The target is a DUF3848 domain-containing protein from Lachnospiraceae.

Target sequence: MIRGDKMISLEKRYENFKSTIEECGSYLLLEDDDTIKHNLFEEFSIDIISFLHEDTLNLFLDEGMIDNDILEKSIELRNAYLELERIPDMLNVETVKTSEKWKNILRKSDEISELLYW

Starting nanobody, numbered sequentially along the chain: QVQLVESGGALVQPGGSLRLSCAASGFTLGPGIMSWYRQAPGKEREWVAAITLLSGRISYEDSVKGRFTISRDDARNTVYLQMNSLKPEDTAVYYCARTVPLRGRRGIYWGQGTQVTVSS

In silico complex, binder last:
Amino acid sequence: MIRGDKMISLEKRYENFKSTIEECGSYLLLEDDDTIKHNLFEEFSIDIISFLHEDTLNLFLDEGMIDNDILEKSIELRNAYLELERIPDMLNVETVKTSEKWKNILRKSDEISELLYW
Amino acid sequence: QVQLVESGGALVQPGGSLRLSCAASGFTLGPGIMSWYRQAPGKEREWVAAITLLSGRISYEDSVKGRFTISRDDARNTVYLQMNSLKPEDTAVYYCARTVPLRGRRGIYWGQGTQVTVSS
Repeated sequence: MIRGDKMISLEKRYENFKSTIEECGSYLLLEDDDTIKHNLFEEFSIDIISFLHEDTLNLFLDEGMIDNDILEKSIELRNAYLELERIPDMLNVETVKTSEKWKNILRKSDEISELLYW
Repeated sequence: QVQLVESGGALVQPGGSLRLSCAASGFTLGPGIMSWYRQAPGKEREWVAAITLLSGRISYEDSVKGRFTISRDDARNTVYLQMNSLKPEDTAVYYCARTVPLRGRRGIYWGQGTQVTVSS
């Protein structure tokens, strides 16, 4: 979110975008419950709203920071999360480990991460 | 822990073919980039080819395009480099490497290398 006294640079927004992707991934299934809660429910759930917003992603594309493949996958990831968030009782560690919807989110984030570090 | 073991290096005549293998142990489901590098005597190690493990993106260094093919066999946790139309300039120790772009686990893991010699 842009603060009234200082605008976050596009480079800083891009770093936050990458961090958002790193907060989510299949590696979490090897982590303890507190790490899963912190990364997905305290960081990813907030950051994905702002740093994967389509307007922001289009700025990254226009500046050549991401390609069309990363753009499309990031929009899909954000949409999948927003749909999941609307389903009752899906924001908990047990569901992260067992749900096909969470598995899809973790995998999509993994795919974006590979492309970002290509 | 990830270990990478290259095999398949040999002496071959110009125009010949070889297939290199990079067998991974400790390979886990998730993102990663498998790469081939090579190092000729007295030269710096140079990138040759890469493949993303989940998204399937493939890229080659210009001098090997059309002659080398990178591929993977998921069942064997192995990445291959098929090298055709080999030239003396391809002589090098070939290394496989894995880049792990996971949060908290960033790094490059190297294999031991396998010698490829292209000579008459």

None of these binders has been made or tested, so every structure and binding effect is a prediction.

All told, the T52K+P101T mutant is predicted to bind far more weakly than the starting nanobody, which remains the working design. Binder T52, in CDR2, rests against target E114 and W118, while P101, in CDR3, touches target Y117 and makes a backbone hydrogen bond to S113. The mutant has no reliable bound structure. Lysine may be too long for position 52, or the loop may need proline's stiffness, but this pair cannot separate the effects.

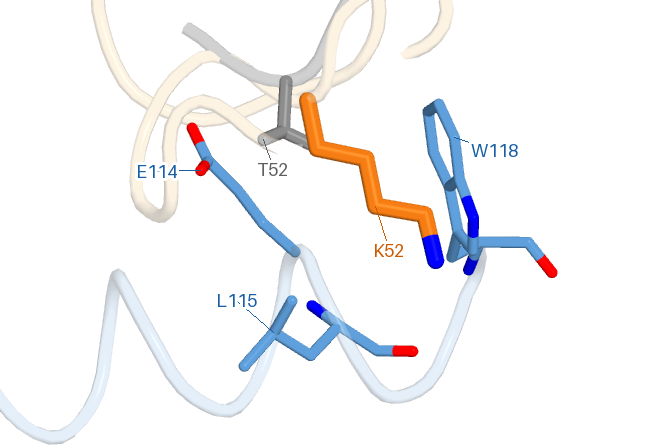
T52K overlaid on the earlier pose near target E114, L115 and W118, with the old side chain gray, the new one orange and target residues blue. Throughout, dashed lines are the polar contacts of just the one model drawn; the text goes by what most predictions agree on, which may be fewer bonds.

The thing to know about P31H+L54K is that it greatly weakens the predicted interaction. Binder P31, in CDR1, and L54, in CDR2, both lie against target D110 and E114, and the L54 backbone hydrogen-bonds to E114. Lysine might seem a natural partner for these acids, yet the mutant cannot be placed with confidence. Either mutation could be responsible.

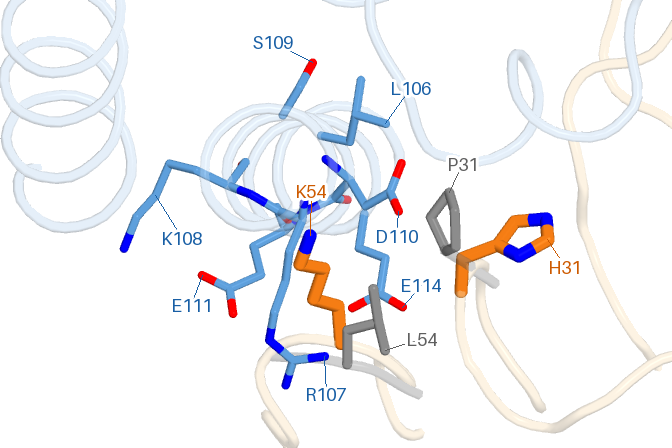
P31H+L54K overlaid on the earlier pose near target R107, D110, E111 and E114.

Flag on R103K: possibly no effect on predicted affinity. In CDR3, the arginine contacts target E22 and Y27 and forms a salt bridge with E43. Lysine keeps the E22 contact and pairs with target E23 instead. One salt bridge appears to substitute for another in this acidic neighborhood, and the working design keeps R103.

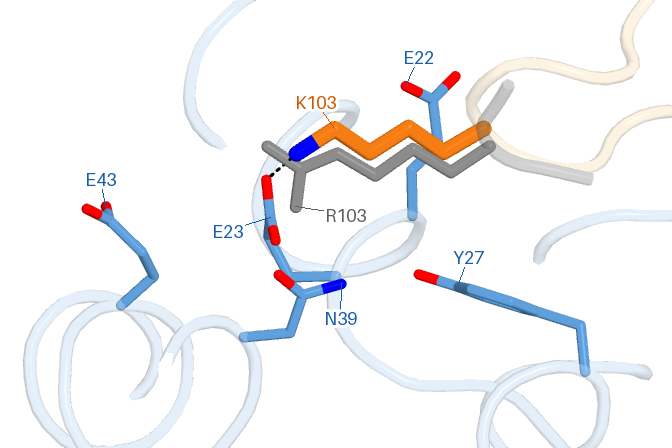
R103K among target E22, E23, Y27 and E43.

The predicted binding call for T52E+R103K is a large loss. No dependable pose emerges to show what becomes of the contacts at either position. Since R103K alone is about neutral, suspicion falls on T52E. It replaces a compact threonine against target E114 and W118 with a longer, negative side chain, which could crowd the site and repel E114.

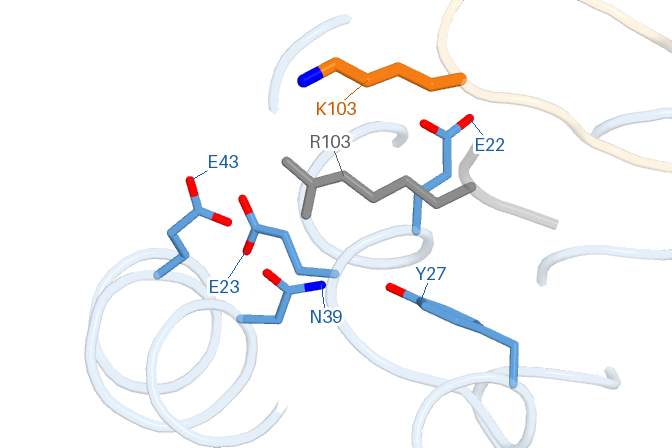
R103K from the double mutant, overlaid on the earlier pose near target E22, E23, Y27 and E43.

All told, the A50L mutant is expected to bind much more weakly. Binder A50, in CDR2, sets its methyl group against target W118, and with leucine there the binding mode becomes uncertain. A larger hydrophobic group helps only where there is room, and alanine probably leaves the space that the tryptophan ring needs.

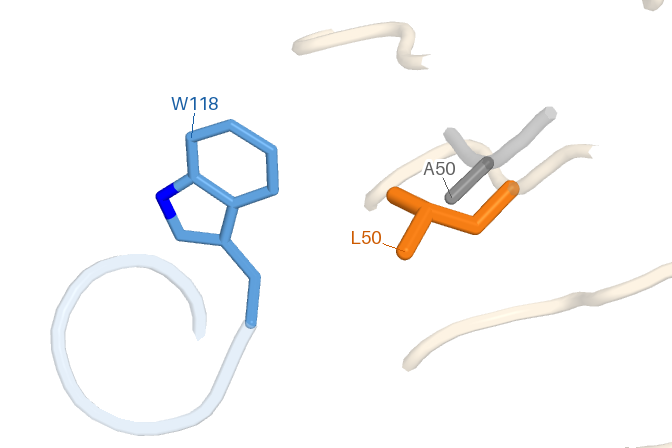
A50L beside target W118.

The thing to know about R105K is that it leaves the modelled interaction about as strong as before. The CDR3 arginine forms a salt bridge with target E31, whereas lysine finds no lasting partner. That bridge seems to contribute little, as is common when water competes for charged groups. The mutation is not kept.

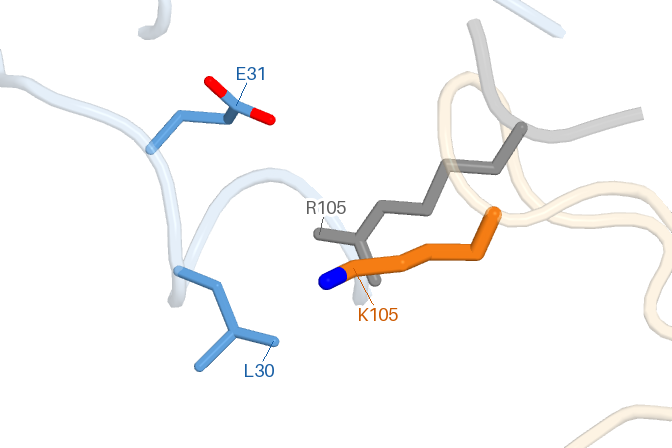
R105K near target L30 and E31.

Flag on G32S: a possible gain in predicted affinity. Glycine and serine at this CDR1 position make the same backbone hydrogen bond to target E114. Elsewhere, binder S55 gains contact with target E111, and binder R103 loses its salt bridge to E43. These shifts do not clearly explain the gain, though serine may steady the loop by restricting a flexible backbone. G32S enters the working design.

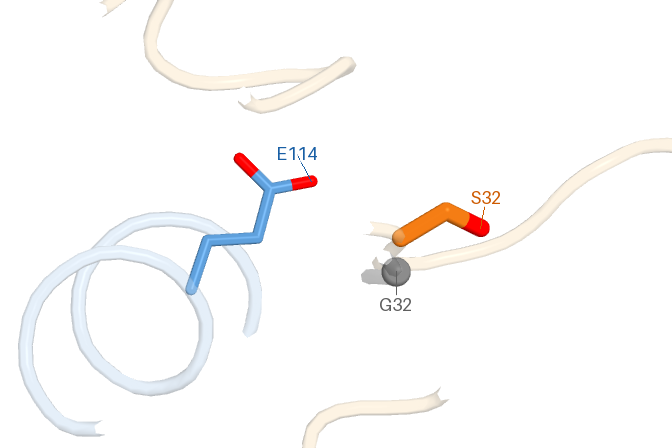
G32S beside target E114.

The computed binding call for L53R is essentially no change. This CDR2 residue hydrogen-bonds to target E114 through its backbone, and arginine does the same. The added positive charge finds no salt bridge, which may be why it brings no benefit. L53 stays.

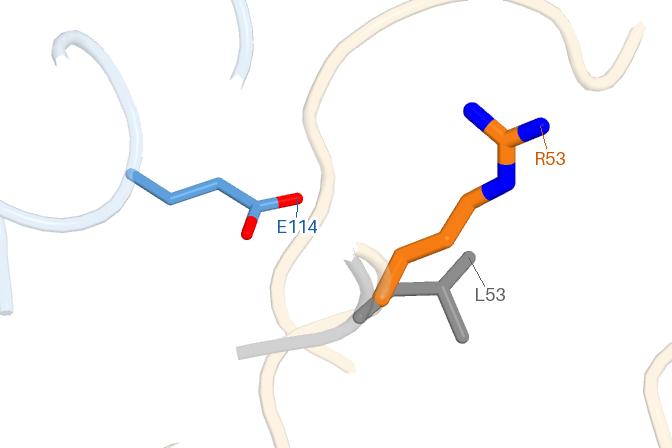
L53R beside target E114.

All told, the T52D mutant is predicted to bind far more weakly. Threonine's packing against target E114 and W118 gives way to a complex with no trustworthy pose. Aspartate is close to threonine in size, so repulsion from E114 or loss of the methyl group is a likelier cause than bulk. Mutants carrying lysine or glutamate here also fare badly, suggesting a site suited to a small, uncharged residue.

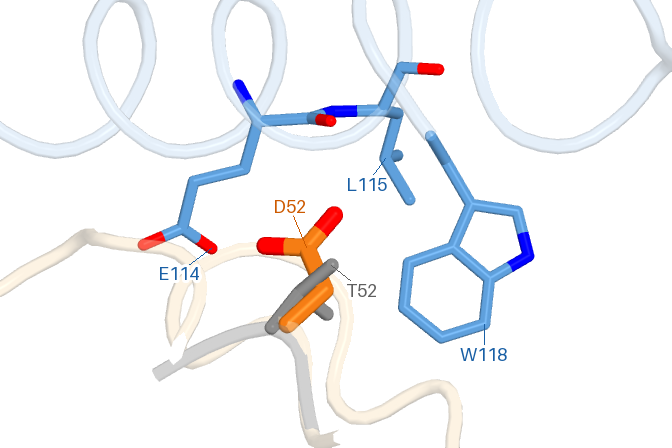
T52D overlaid on the earlier pose near target E114, L115 and W118.

The thing to know about P31V is that it sharply weakens the computed interaction. Proline fits against target D110 and E114, but the valine mutant settles into no convincing arrangement. Both side chains are small and nonpolar, so what matters is probably the shape of the ring or its restraint on the CDR1 backbone.

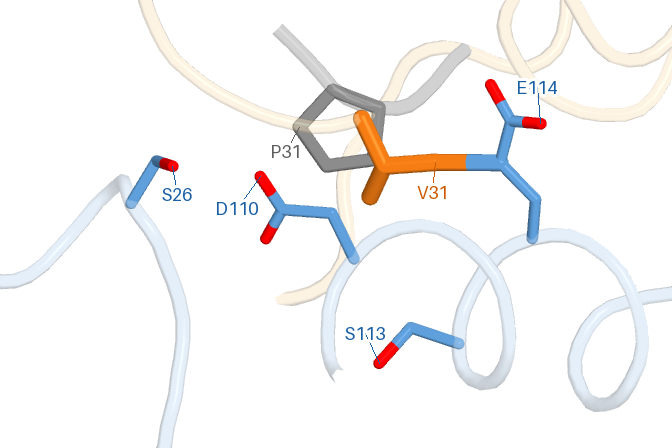
P31V near target S26, D110, S113 and E114.

Flag on L54R: a possible large loss of predicted affinity. Leucine lies against target D110 and E114 while its backbone bonds to E114, and with arginine the nanobody has no well-defined position. This echoes the mutant containing L54K. Acidic side chains have nonpolar methylene groups too, and a close fit against them may be worth more here than an opposite charge.

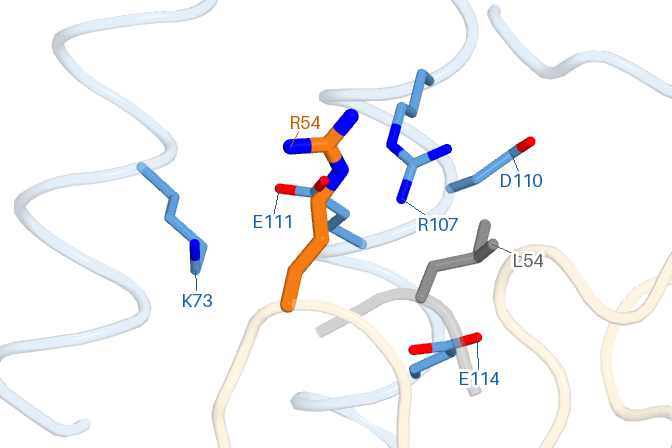
L54R overlaid on the earlier pose near target K73, R107, D110, E111 and E114.

The predicted binding call for L29H+S55A is a gain. In CDR1, L29 has no persistent target contact, while histidine just grazes target S26. In CDR2, alanine gives up serine's side-chain hydrogen bond to target E114 but retains the backbone bond and the packing against E111 and L115. Binder T28 also gains contact with target L30, and binder I33 loses contact with target Y117. The serine hydroxyl thus appears dispensable, although neither mutation can be credited alone. Both join the working design.

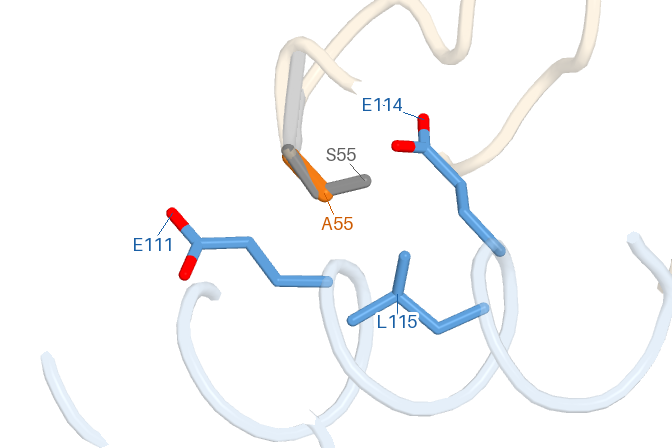
S55A beside target E111, E114 and L115.

All told, the R103G mutant is expected to bind much like the working design. The arginine, which at this stage rests against target E22, becomes a glycine that only brushes Y27. Binder L102 picks up contacts with target E22 and S113, while binder R106 stops packing against Y117. CDR3 seems able to compensate for the missing side chain, but the mutation is not carried forward.

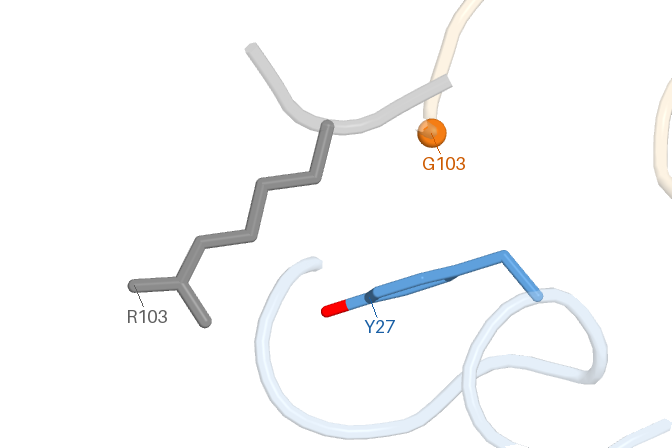
R103G near target Y27, with the old binder overlaid on the new pose.

The thing to know about P101I is that it strengthens the predicted interaction. Proline contacts target S113 and Y117, and isoleucine keeps these while also reaching E114. Binder R103 shifts too, leaving target E22 to lie against Y27 and form a salt bridge with E31. The branched hydrophobic side chain may cover the target helix more fully, and removing proline may let the loop adjust. P101I is added to the working design.

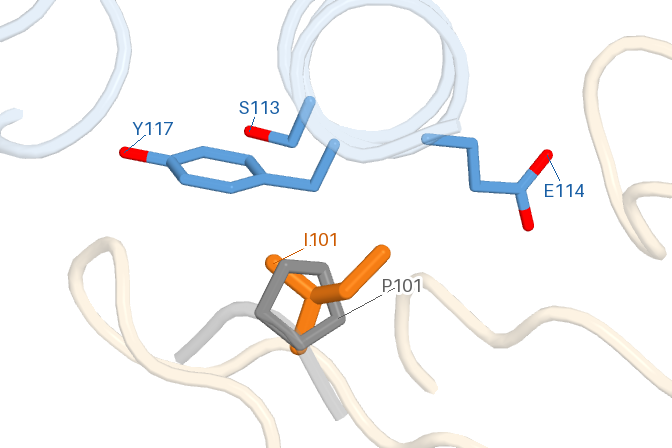
P101I beside target S113, E114 and Y117.

Flag on I58V+S59P: a possible steep drop in predicted affinity. In CDR2, S59 sits against target W118 and I58 skims it, but neither replacement holds a contact. Binder T52 and R57 also lose their packing against W118, and binder I101 loses target E114. Proline may distort the strand that supports this surface, though its effect is not separated from that of I58V.

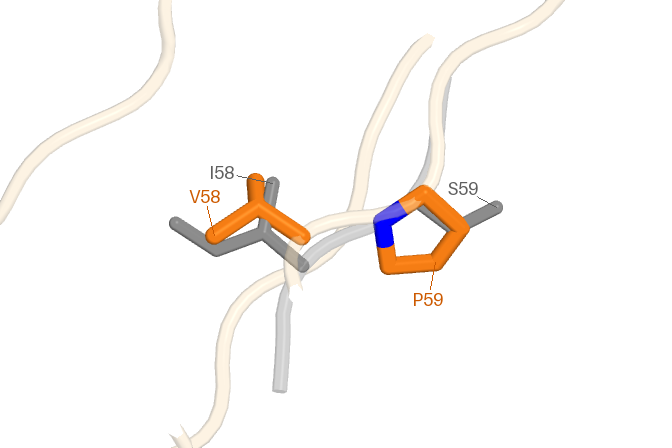
I58V+S59P with the old binder overlaid on the new pose and no target residue near enough to be drawn.

The modelled binding call for L53Y is a loss. Tyrosine retains leucine's backbone hydrogen bond to target E114, so the contacts do not explain the result. Since flexible arginine is tolerated here, the loop may have more trouble accommodating a rigid ring than a long side chain.

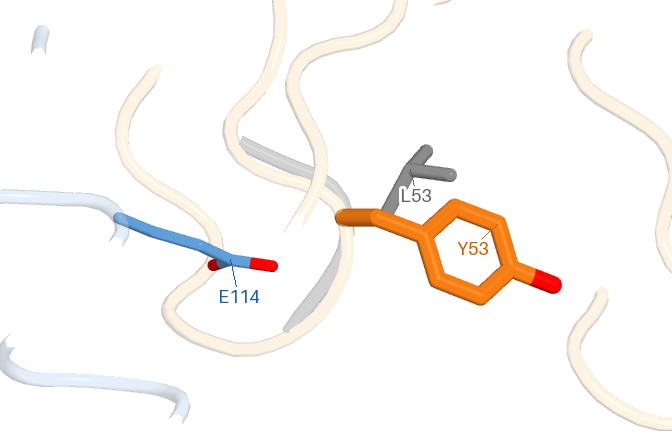
L53Y beside target E114.

All told, the L54F+R57F mutant is predicted to bind more weakly. Binder F54 keeps leucine's contacts and adds target R107 and E111. Also in CDR2, F57 still lies against target L115 and W118 and touches D69, but cannot make arginine's salt bridges to D67 and D69. Binder R106 loses its hydrogen bond to the backbone of target Y117 as well. The lost polar interactions plausibly outweigh the added packing, though either mutation could contribute.

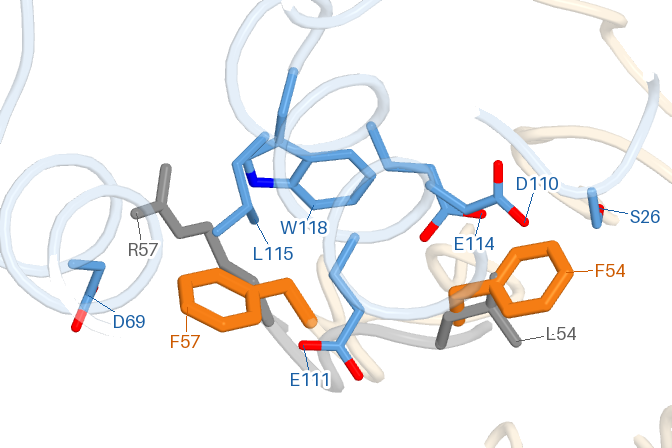
L54F+R57F near target D69, D110, E111, E114, L115 and W118.

The thing to know about P31R is that it weakens the computed interaction. Proline now contacts target D110, S113 and E114. Arginine leaves E114 but adds salt bridges to target E22 and D110 and a hydrogen bond to the backbone of C24. Binder L54 gains contact with target R107, and binder G104 a backbone bond to E22, while binder I101 and R103 lose target S113 and Y27, respectively. As with valine, giving up proline's shape appears costly, and new salt bridges do not make up for it.

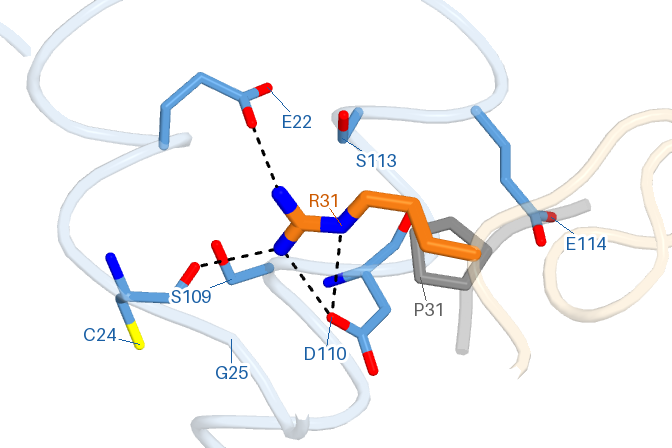
P31R among target E22, C24, D110, S113 and E114.

The best design overall carries L29H+G32S+S55A+P101I. It has a confidently modelled interface and is predicted to bind far better than the starting nanobody.

Final sequence: QVQLVESGGALVQPGGSLRLSCAASGFTHGPSIMSWYRQAPGKEREWVAAITLLAGRISYEDSVKGRFTISRDDARNTVYLQMNSLKPEDTAVYYCARTVILRGRRGIYWGQGTQVTVSS

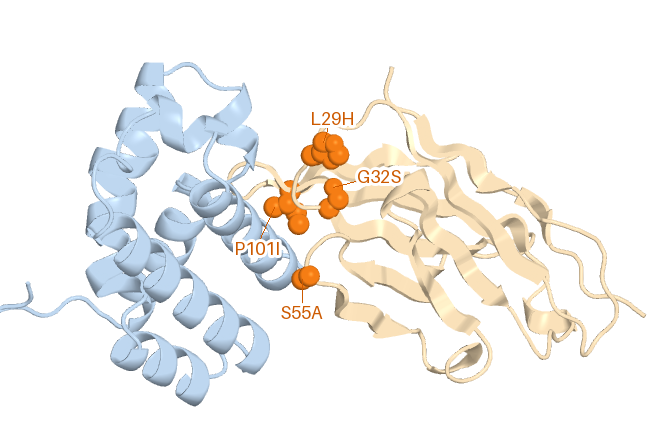
The final complex, with the target pale blue, the binder pale orange and the side chains that differ from the start as orange spheres.

The predictions favor a binder built around target E114 and W118. The backbones of binder residues 32, 53, 54 and 55 hydrogen-bond to E114, with proline at 31, threonine at 52 and leucine at 54 packed against it. Serine is preferred to glycine at 32, and alanine at 55 does well together with histidine at 29. Target W118 is surrounded by binder I33, A50, T52, R57 and S59, where small side chains appear to suit 50 and 52, and arginine at 57 also reaches target D67 and D69. In CDR3, isoleucine is favored at 101, against target S113, E114 and Y117, while binder positions 103 and 105 tolerate the single mutations tried.

The predictions disfavor charge at binder positions 52 and 54, added bulk at 50, tyrosine at 53 and replacement of P31. Evidence from paired mutations also argues for caution with proline at 59 and phenylalanine at 54 and 57. Although this surface is rich in acids, no mutant that adds a lysine or arginine charge improves predicted binding, so the modelled preference is for close fit and preserved backbone hydrogen bonds.